The target is an ArpU family transcriptional regulator from Paenibacillus: MDAKEMKTAIEKVFKSYRFHSFLNRIDVAEIPEEARLCKAIDEVVSNLDPDEQLLIRERYMKRERITDTQVYSFAFEPSISAVTYMKIRSRAFEKLLYAFSNMGLLAGEGRA

The starting binder is an antibody Fv: VH: EVTLKESGPALVKPTQTLTLTCTFSGFSAFFDLSEFGWIRQPPGKALEWLANIGFGDKKFYNPSLKNRLTISKDTSKNQVVLTMTNMDPVDTATYYCARVIMLAFGVWGQGTMVTVSS VL: DIQMTQSPSSLSASVGDRVTITCLASEDINKKLAWYQQKPGKAPKLLIYAASTLESGVPSRFSGSGSGTDYTLTISSLQPEDFATYYCQQGYSSVYTFGGGTKVEIK

Here is the predicted structure of the unmutated complex.
């Protein structure tokens, strides 16, 4: 999987994660297995390195997400370069791809 | 409540092609991203894995049956379809669909019995 | 593909007994192993995944252990409702494999 495909795949997982969160906020009956997946996603993210967690939560998980530029300019204190941001994101995405494959998401993309 | 439901013919004649459809009910946030599989069980015998389909239309087949199996996924209908060609009486079994969770089958359909006879 | 050898093929035990079922993989599967319970006329039910993680709603008398090629399902105190056939399954490779099953009969 190339870097663009990996980014697209990871973004789809977080889109589904946020959609599940939306359904919960409007009291749509929860699919128990998908609730368990979202809890597992939370646990995986909580085990990323601190800079990776900040990036992933601010850019991809929160209801009121901010842009890439806003993350590296304002969420990081001190701010970081775009190059450093992309390196952190790449490391986070590789760990996430592996973890999500083991959850039955993105199967075949990160299988050992 | 999550449900997977298998549908298809209960009786198939030898040499015919079996088509089974698995329908995921409920408002799913993760269907497109998830891996699904088909497993069969002849009466009184062990479980036998047939095929899985995952994200990006990645397909995995039991090597001993690969030439007879086709699996597909229709995300717009929340369906997974298995086709098995050249059916034989030894293929008489209960056929299950299941959703892969943590590299295991976490949610199973109730199964559908398929009898292959003249 | 990875062969899963499950033993015993059947056993009889009394209510309250400790029951142990083993599953041997033909190669290291890195704890990518699941256990299922199947009662007559019903679909299998996932009990344990990742070798030792108990699925939600499964009684705590069920436990799993093992690593590498050797895995074990234990029922610490057998109950009448535990009469069933048990299967292991490896999820390490792209080709999933089930064990041959263990039928547990209550004396």
């Amino acid at each position: 999987m190339d870097a663009k495909e990996m980014k697209t795949a990871i973004e789809k997982v977080f889109k589904s994660y946020r959609f599940h969160s939306f359904l919960n906020r409007i009291d749509v009956a929860e699919i128990p297995e998908e609730a368990r997946l979202c809890k597992a996603i939370d646990e995986v993210v909580s085990n990323l390195d601190p800079d990776e967690q900040l990036l992933i939560r601010e850019r991809y998980m929160k209801r009121e997400r901010i842009t890439d530029t806003q993350v590296y300019s304002f969420a990081f204190e001190p701010s970081i370069s775009a190059v450093t941001y992309m390196k952190i994101r790449s490391r986070a995405f590789e760990k996430l791809l592996y973890a999500f494959s083991n959850m039955g998401l993105l199967a075949g993309e990160g299988r050992a | 409540e999550v449900t997977l439901k298998e549908s298809g013919p209960a009786l198939v004649k030898p040499t015919q092609t079996l088509t089974l459809t698995c329908t995921f009910s409920g408002f799913s946030a993760f269907f497109d991203l998830s891996e699904f599989g088909w497993i069969r069980q002849p009466p009184g015998k062990a479980l036998e894995w047939l095929a899985n389909i995952g994200f990006g239309d990645k397909k995995f087949y039991n090597p001993s049956l690969k030439n007879r199996l086709t699996i597909s996924k229709d995300t717009s209908k929340n369906q997974v379809v298995l086709t098995m060609t050249n059916m034989d009486p030894v293929d008489t079994a209960t056929y299950y669909c299941a959703r892969v969770i943590m590299l295991a089958f976490g949610v199973w359909g109730q199964g559908t019995m398929v009898t292959v006879s003249s | 593909d990875i062969q899963m050898t499950q033993s015993p093929s059947s056993l009889s035990a009394s209510v309250g007994d400790r029951v142990t079922i083993t599953c041997l993989a033909s190669e290291d599967i890195n704890k990518k192993l699941a256990w299922y319970q199947q009662k007559p006329g019903k679909a299998p039910k996932l009990l344990i995944y990742a070798a030792s993680t108990l699925e939600s709603g499964v009684p705590s008398r069920f436990s799993g252990s093992g690593s590498g090629t050797d895995y074990t399902l234990t029922i610490s105190s057998l109950q009448p409702e535990d009469f069933a056939t048990y299967y292991c399954q490896q999820g390490y490779s792209s080709v999933y494999t089930f064990g041959g099953g263990t039928k547990v009969e209550i004396k």

The site is largely helical. Heavy CDR-H1 lies against target residues including Lys12, Ser16, Glu34 and Leu37, while it and CDR-H3 form backbone hydrogen bonds along the target stretch from Met103 to Leu106. The light chain reaches target Arg36 and Arg111. Numbering is sequential along each chain.

All structures and binding effects here are computed, and none has been measured. Each mutant is built on and compared with the reference, the best design so far.

## Heavy S28M + I101F

Heavy S28M + I101F gives a better predicted binder and becomes the reference. Heavy Met28 loses the serine's hydrogen bond to target Glu34. Heavy Ile101 lay against target Glu33, whereas the larger phenylalanine meets Arg36 and Leu37. The ring plausibly suits their aliphatic surfaces, but the two mutations' contributions cannot be separated.

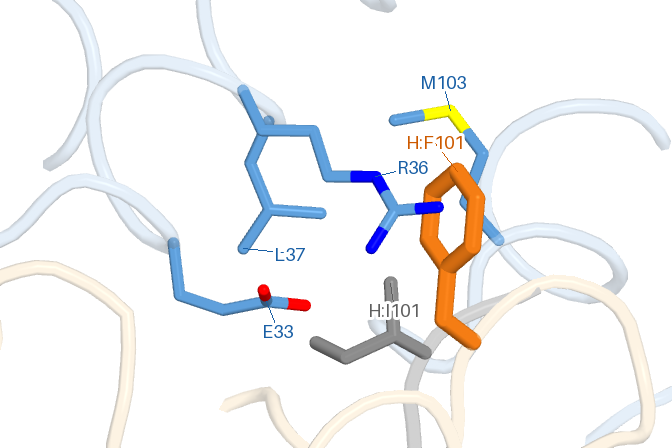
Heavy I101F, with the old side chain gray, the new one orange, and target Glu33, Arg36, Leu37 and Met103 blue. Each close-up shows one of several predicted models, with close polar atoms joined by dashes; the description keeps to bonds found in a majority of the models.

## Heavy S34Q

With heavy S34Q, predicted affinity is lower. The serine only grazes target Gly104 and Leu105. Glutamine reaches target Leu37, but heavy Phe101 loses that same contact, and heavy Arg99 loses its salt bridge to target Glu34. The longer side chain may crowd its neighbours.

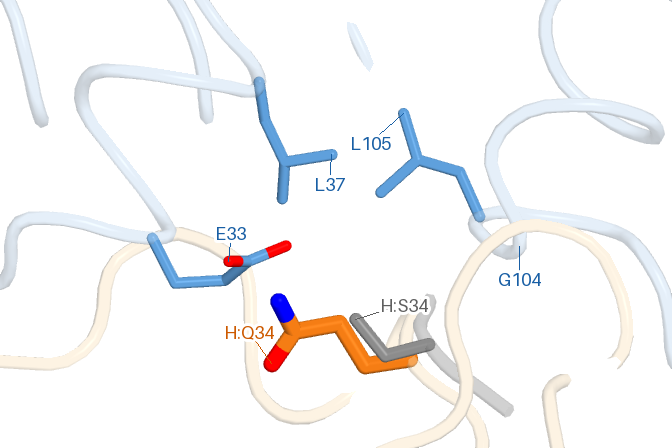
Heavy S34Q beside target Glu33, Leu37, Gly104 and Leu105.

## Heavy L103R

Heavy L103R ranks higher and is carried forward. Leucine at this CDR-H3 position only brushes target Asn102 and Arg111. Arginine rests against Asn102, and heavy Phe101 gains contact with target Met103, although heavy Met102 loses a backbone hydrogen bond. A long side chain with a polar tip probably suits these polar surroundings.

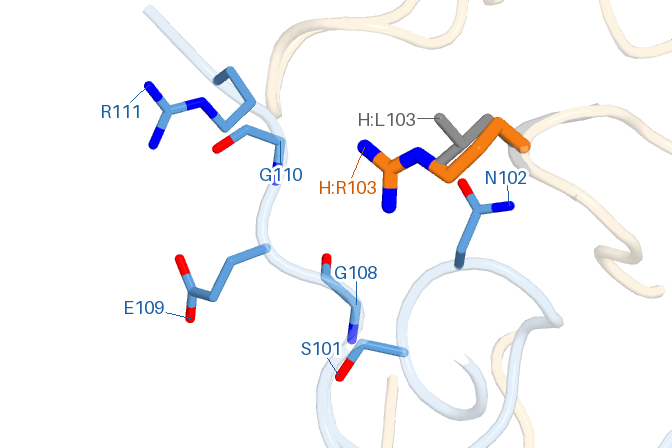
Heavy L103R near target Ser101, Asn102, Glu109 and Arg111.

## Heavy M28S + L33I

The heavy M28S + L33I mutant is a poorer predicted binder. The restored heavy Ser28 finds no lasting contact. Heavy Ile33 keeps the leucine's interactions and adds packing against target Leu105 and Leu106, but heavy Phe30 loses target Tyr17 and its backbone hydrogen bond to Glu34. Isoleucine's branching near the backbone may shift the loop, though either mutation could be responsible.

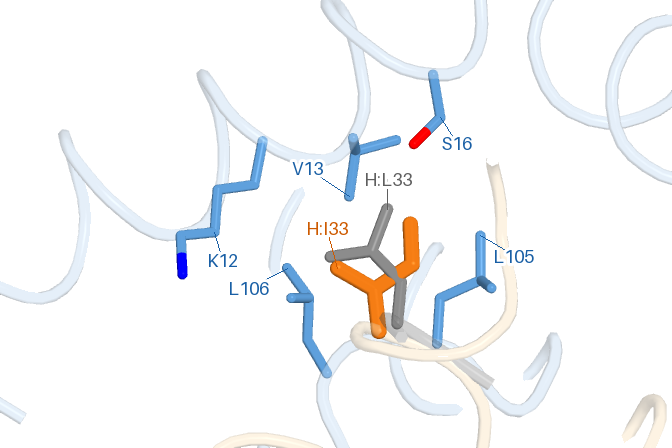
Heavy L33I among target Lys12, Val13, Leu105 and Leu106.

## Heavy F27L

Heavy F27L leaves predicted affinity about the same, so the reference stands. Phenylalanine touches target Phe19, while leucine touches target Leu23 instead. One hydrophobic contact seems to substitute for the other.

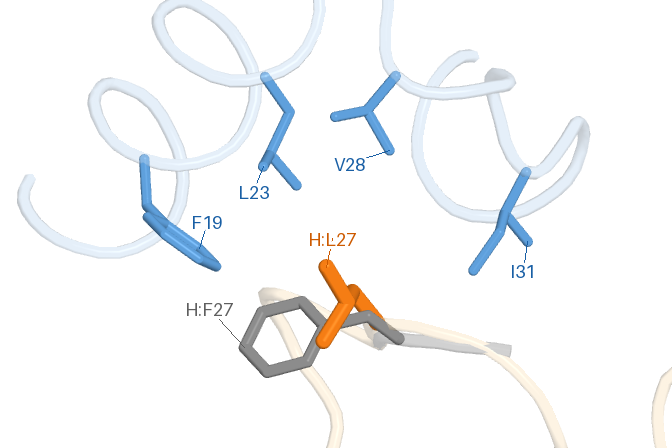
Heavy F27L facing target Phe19, Leu23, Val28 and Ile31.

## Heavy L33G

Predicted affinity is far lower with heavy L33G. Leucine sits against target Lys12 and Val13 and shares a backbone hydrogen bond with Leu106. Glycine loses all of these, and new salt bridges elsewhere do not compensate. The side chain likely both covers the helix and steadies the loop for backbone pairing.

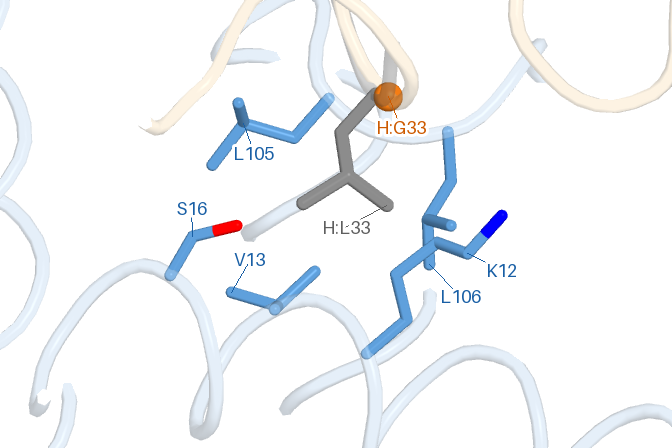
Heavy L33G with target Lys12, Val13, Leu105 and Leu106.

## Heavy F27M

Heavy F27M ranks about level with the reference and is not kept. Methionine preserves the contact with target Phe19, suggesting that this CDR-H1 position does not need an aromatic ring.

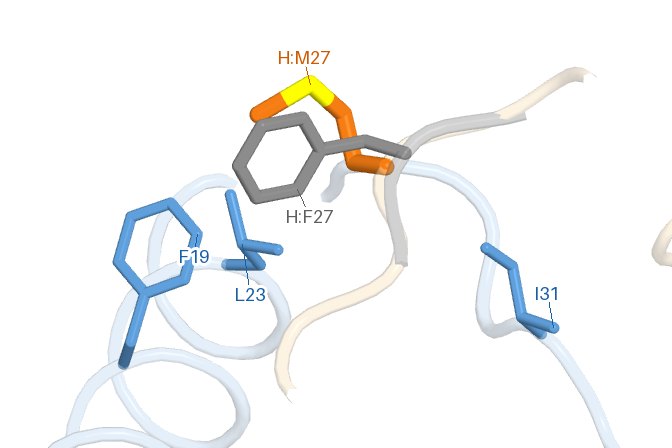
Heavy F27M beside target Phe19, Leu23 and Ile31.

## Light E55Y

Light E55Y makes a far poorer predicted binder. The CDR-L2 glutamate forms a salt bridge with target Arg36. Tyrosine lies against that arginine and hydrogen bonds to it and to target Glu33, but carries no charge. The bridge between heavy Arg99 and target Glu34 also disappears. Neutral hydrogen bonds apparently cannot replace this charge pairing.

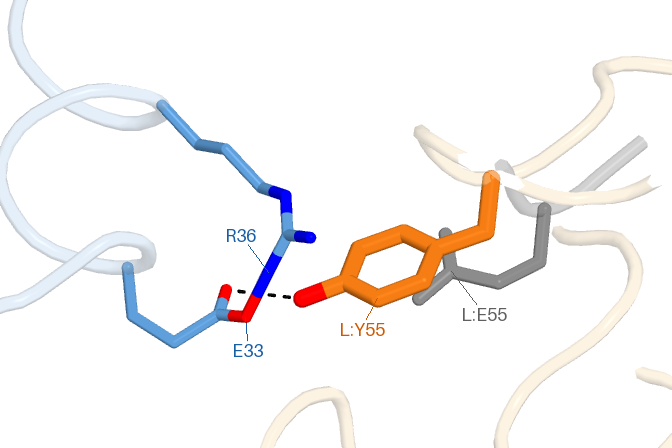
Light E55Y opposite target Glu33 and Arg36.

## Heavy S34T

Heavy S34T ranks lower. Both residues merely skim target Leu37, Gly104 and Leu105, and heavy Met102 even gains a backbone hydrogen bond, so the contacts do not explain the result. Together with the glutamine mutant, it suggests little room beyond serine.

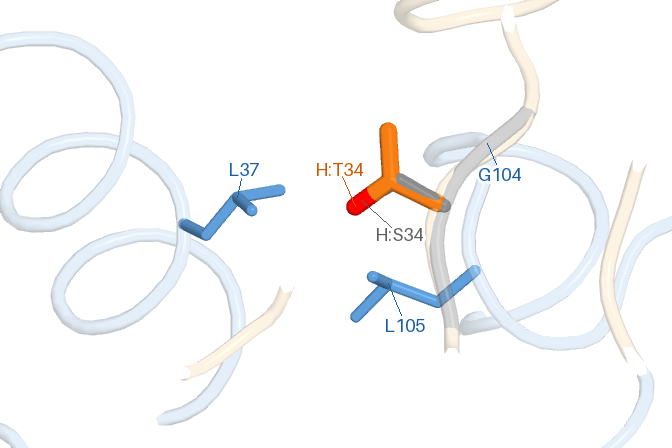
Heavy S34T near target Leu37, Gly104 and Leu105.

## Light S93T + S94N

With light S93T + S94N, predicted affinity is essentially unchanged, and the reference stays. Both CDR-L3 serines graze target Arg111. Threonine does likewise, while asparagine packs against it and adds a hydrogen bond. That bond may do little more than replace one with water.

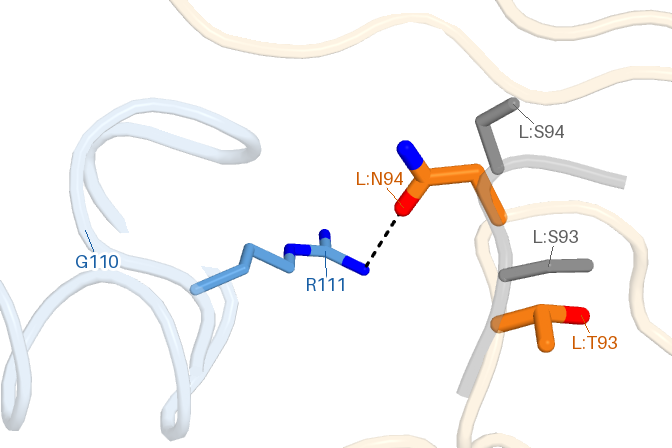
Light S93T + S94N beside target Gly110 and Arg111.

## Heavy F55V + light Y92W

Heavy F55V + light Y92W ranks far lower. In CDR-H2, heavy Phe55 spans target Ala9, Lys12 and Leu106, whereas valine reaches only Leu106. Light position 92 has no stable target contact with either ring. Valine's shape may fit poorly, or tryptophan may act indirectly; the pair leaves this open.

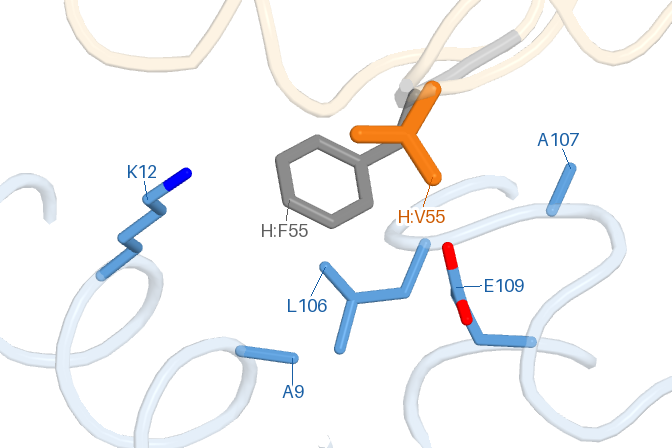
Heavy F55V with target Ala9, Lys12 and Leu106.

## Light S93G

Light S93G is a comparable predicted binder and is not adopted. A glancing contact with target Arg111 becomes a hydrogen bond from the glycine backbone. Again, an added bond to this arginine brings no evident benefit.

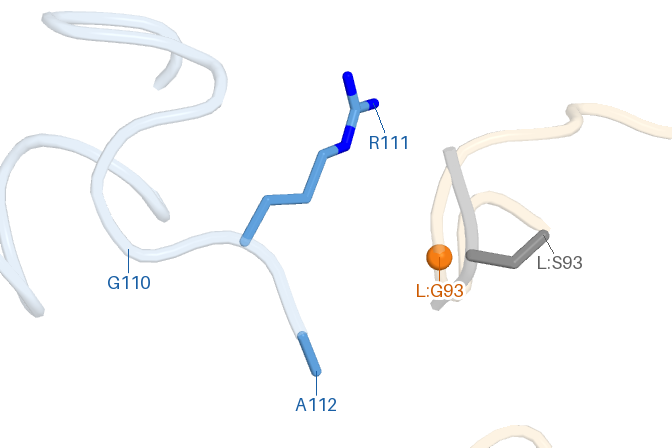
Light S93G near target Gly110, Arg111 and Ala112.

## Heavy F55H

Predicted affinity holds about steady with heavy F55H, leaving the reference in place. Like valine, histidine keeps target Leu106 and loses Ala9 and Lys12. Those losses alone therefore seem unlikely to explain the large drop with heavy F55V + light Y92W. A flat ring may matter here, or the tryptophan may have caused that drop.

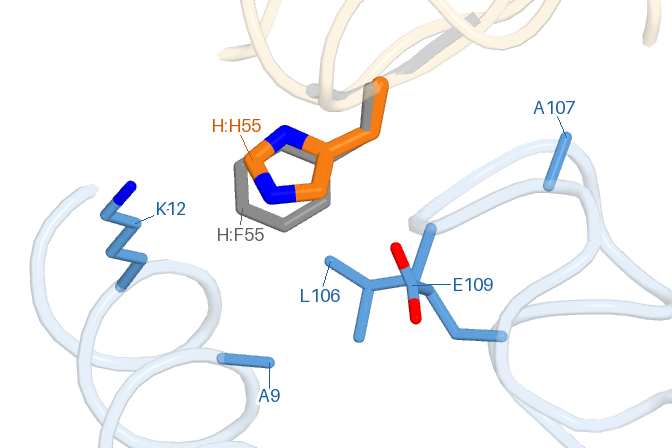
Heavy F55H facing target Ala9, Lys12 and Leu106.

## Light S94Y

Light S94Y is a better predicted binder and the new reference. Serine hardly reaches target Arg111. Tyrosine lies across target Ala107 and Gly108 and hydrogen bonds to Ser101 and the Gly108 backbone. Light Lys32 also gains a hydrogen bond to target Asn102. Small loop residues plausibly let the ring approach closely, combining packing with polar contacts.

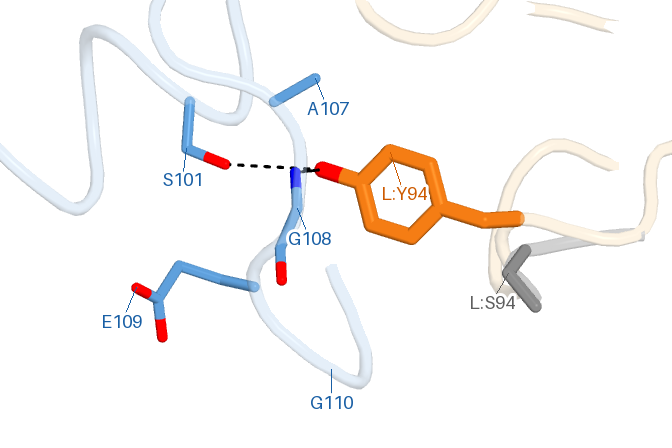
Light S94Y beside target Ser101, Ala107 and Gly108.

## Heavy F101D

With heavy F101D, predicted affinity is far lower. Phenylalanine contacts target Arg36, Leu37 and Met103. Aspartate keeps Met103 and forms a salt bridge with Arg36, but gives up Leu37. Heavy Arg99 loses its bridge to target Glu34 and sits near the like-charged Arg36, while heavy Met102 loses its backbone bond to target Met103. The new ion pair appears to cost both hydrophobic packing and the surrounding polar network.

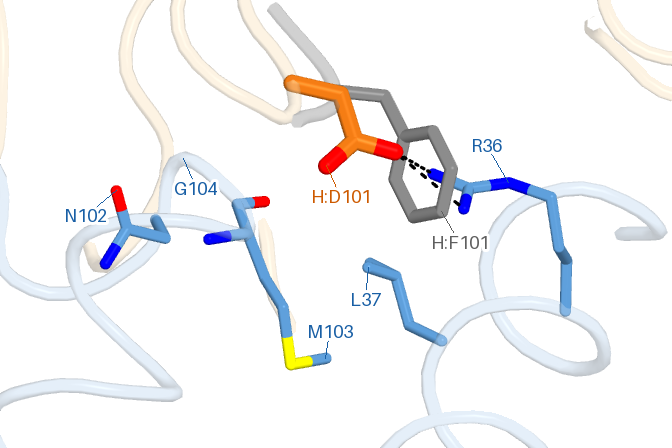
Heavy F101D among target Arg36, Leu37 and Met103.

## Heavy K58L + M102E

Heavy K58L + M102E yields a far poorer predicted binder. Heavy Leu58 settles against target Gly108, which lysine only brushed. Heavy Glu102 retains the methionine's interactions with target Met103 and trades packing on Asn102 for a backbone bond. Heavy Arg103 and light Lys32 both lose target Asn102, and light Tyr94 loses its bond to target Ser101. The added negative charge may disturb this cluster, but neither mutation is tested alone.

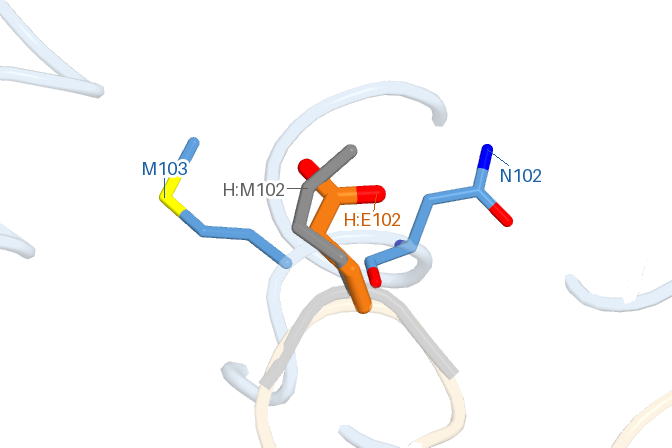
Heavy M102E with target Asn102 and Met103.

## Light Y92K + Y94R

The light Y92K + Y94R mutant ranks lower. Light position 92 loses a faint contact with target Ala112. Light Arg94 only skims target Ser101, Ala107 and Gly108, without the tyrosine's packing or hydrogen bonds. That loss is a likely cause, although the lysine may contribute.

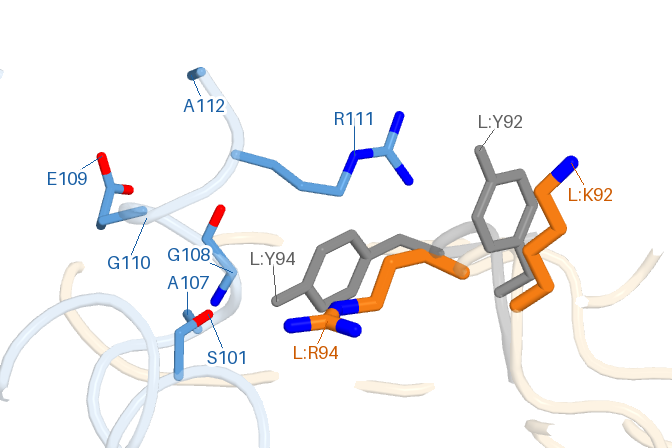
Light Y92K + Y94R near target Ser101, Ala107, Gly108 and Ala112.

## The overall best design

The last reference carries heavy S28M + I101F + L103R and light S94Y, and its predicted affinity is far higher than that of the starting binder. Its interface is modelled with confidence.

Its sequence is: VH: EVTLKESGPALVKPTQTLTLTCTFSGFMAFFDLSEFGWIRQPPGKALEWLANIGFGDKKFYNPSLKNRLTISKDTSKNQVVLTMTNMDPVDTATYYCARVFMRAFGVWGQGTMVTVSS VL: DIQMTQSPSSLSASVGDRVTITCLASEDINKKLAWYQQKPGKAPKLLIYAASTLESGVPSRFSGSGSGTDYTLTISSLQPEDFATYYCQQGYSYVYTFGGGTKVEIK

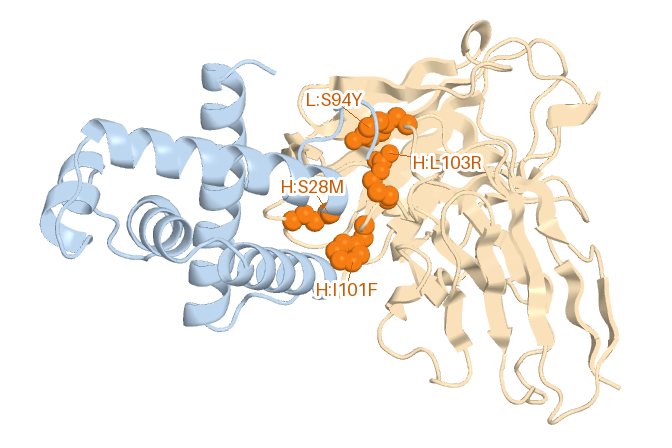
The final complex, with the target pale blue, the binder pale orange and side chains that differ from the start as orange spheres.

## What this target wants

The predictions favor hydrophobic packing against the target helices, supported by backbone hydrogen bonds along target Met103 to Leu106. They favor leucine at heavy 33, against target Lys12 and Val13, and phenylalanine at heavy 101, against target Arg36, Leu37 and Met103. Heavy Phe30 also packs extensively, though it is never varied.

Around this core, they favor light Glu55 paired with target Arg36, heavy Arg103 against target Asn102, and light Tyr94 across target Ala107 and Gly108. The salt bridge from heavy Arg99 to target Glu34 looks worth preserving, since every mutant that loses it ranks lower. There is latitude at heavy 27 for leucine or methionine, at heavy 55 for histidine, and at light 93 for glycine.

The predictions disfavor enlarging heavy Ser34, removing the side chain of heavy Leu33, placing aspartate at heavy 101 and exchanging light Glu55 for tyrosine. Extra hydrogen bonds to target Arg111 offer little predicted gain.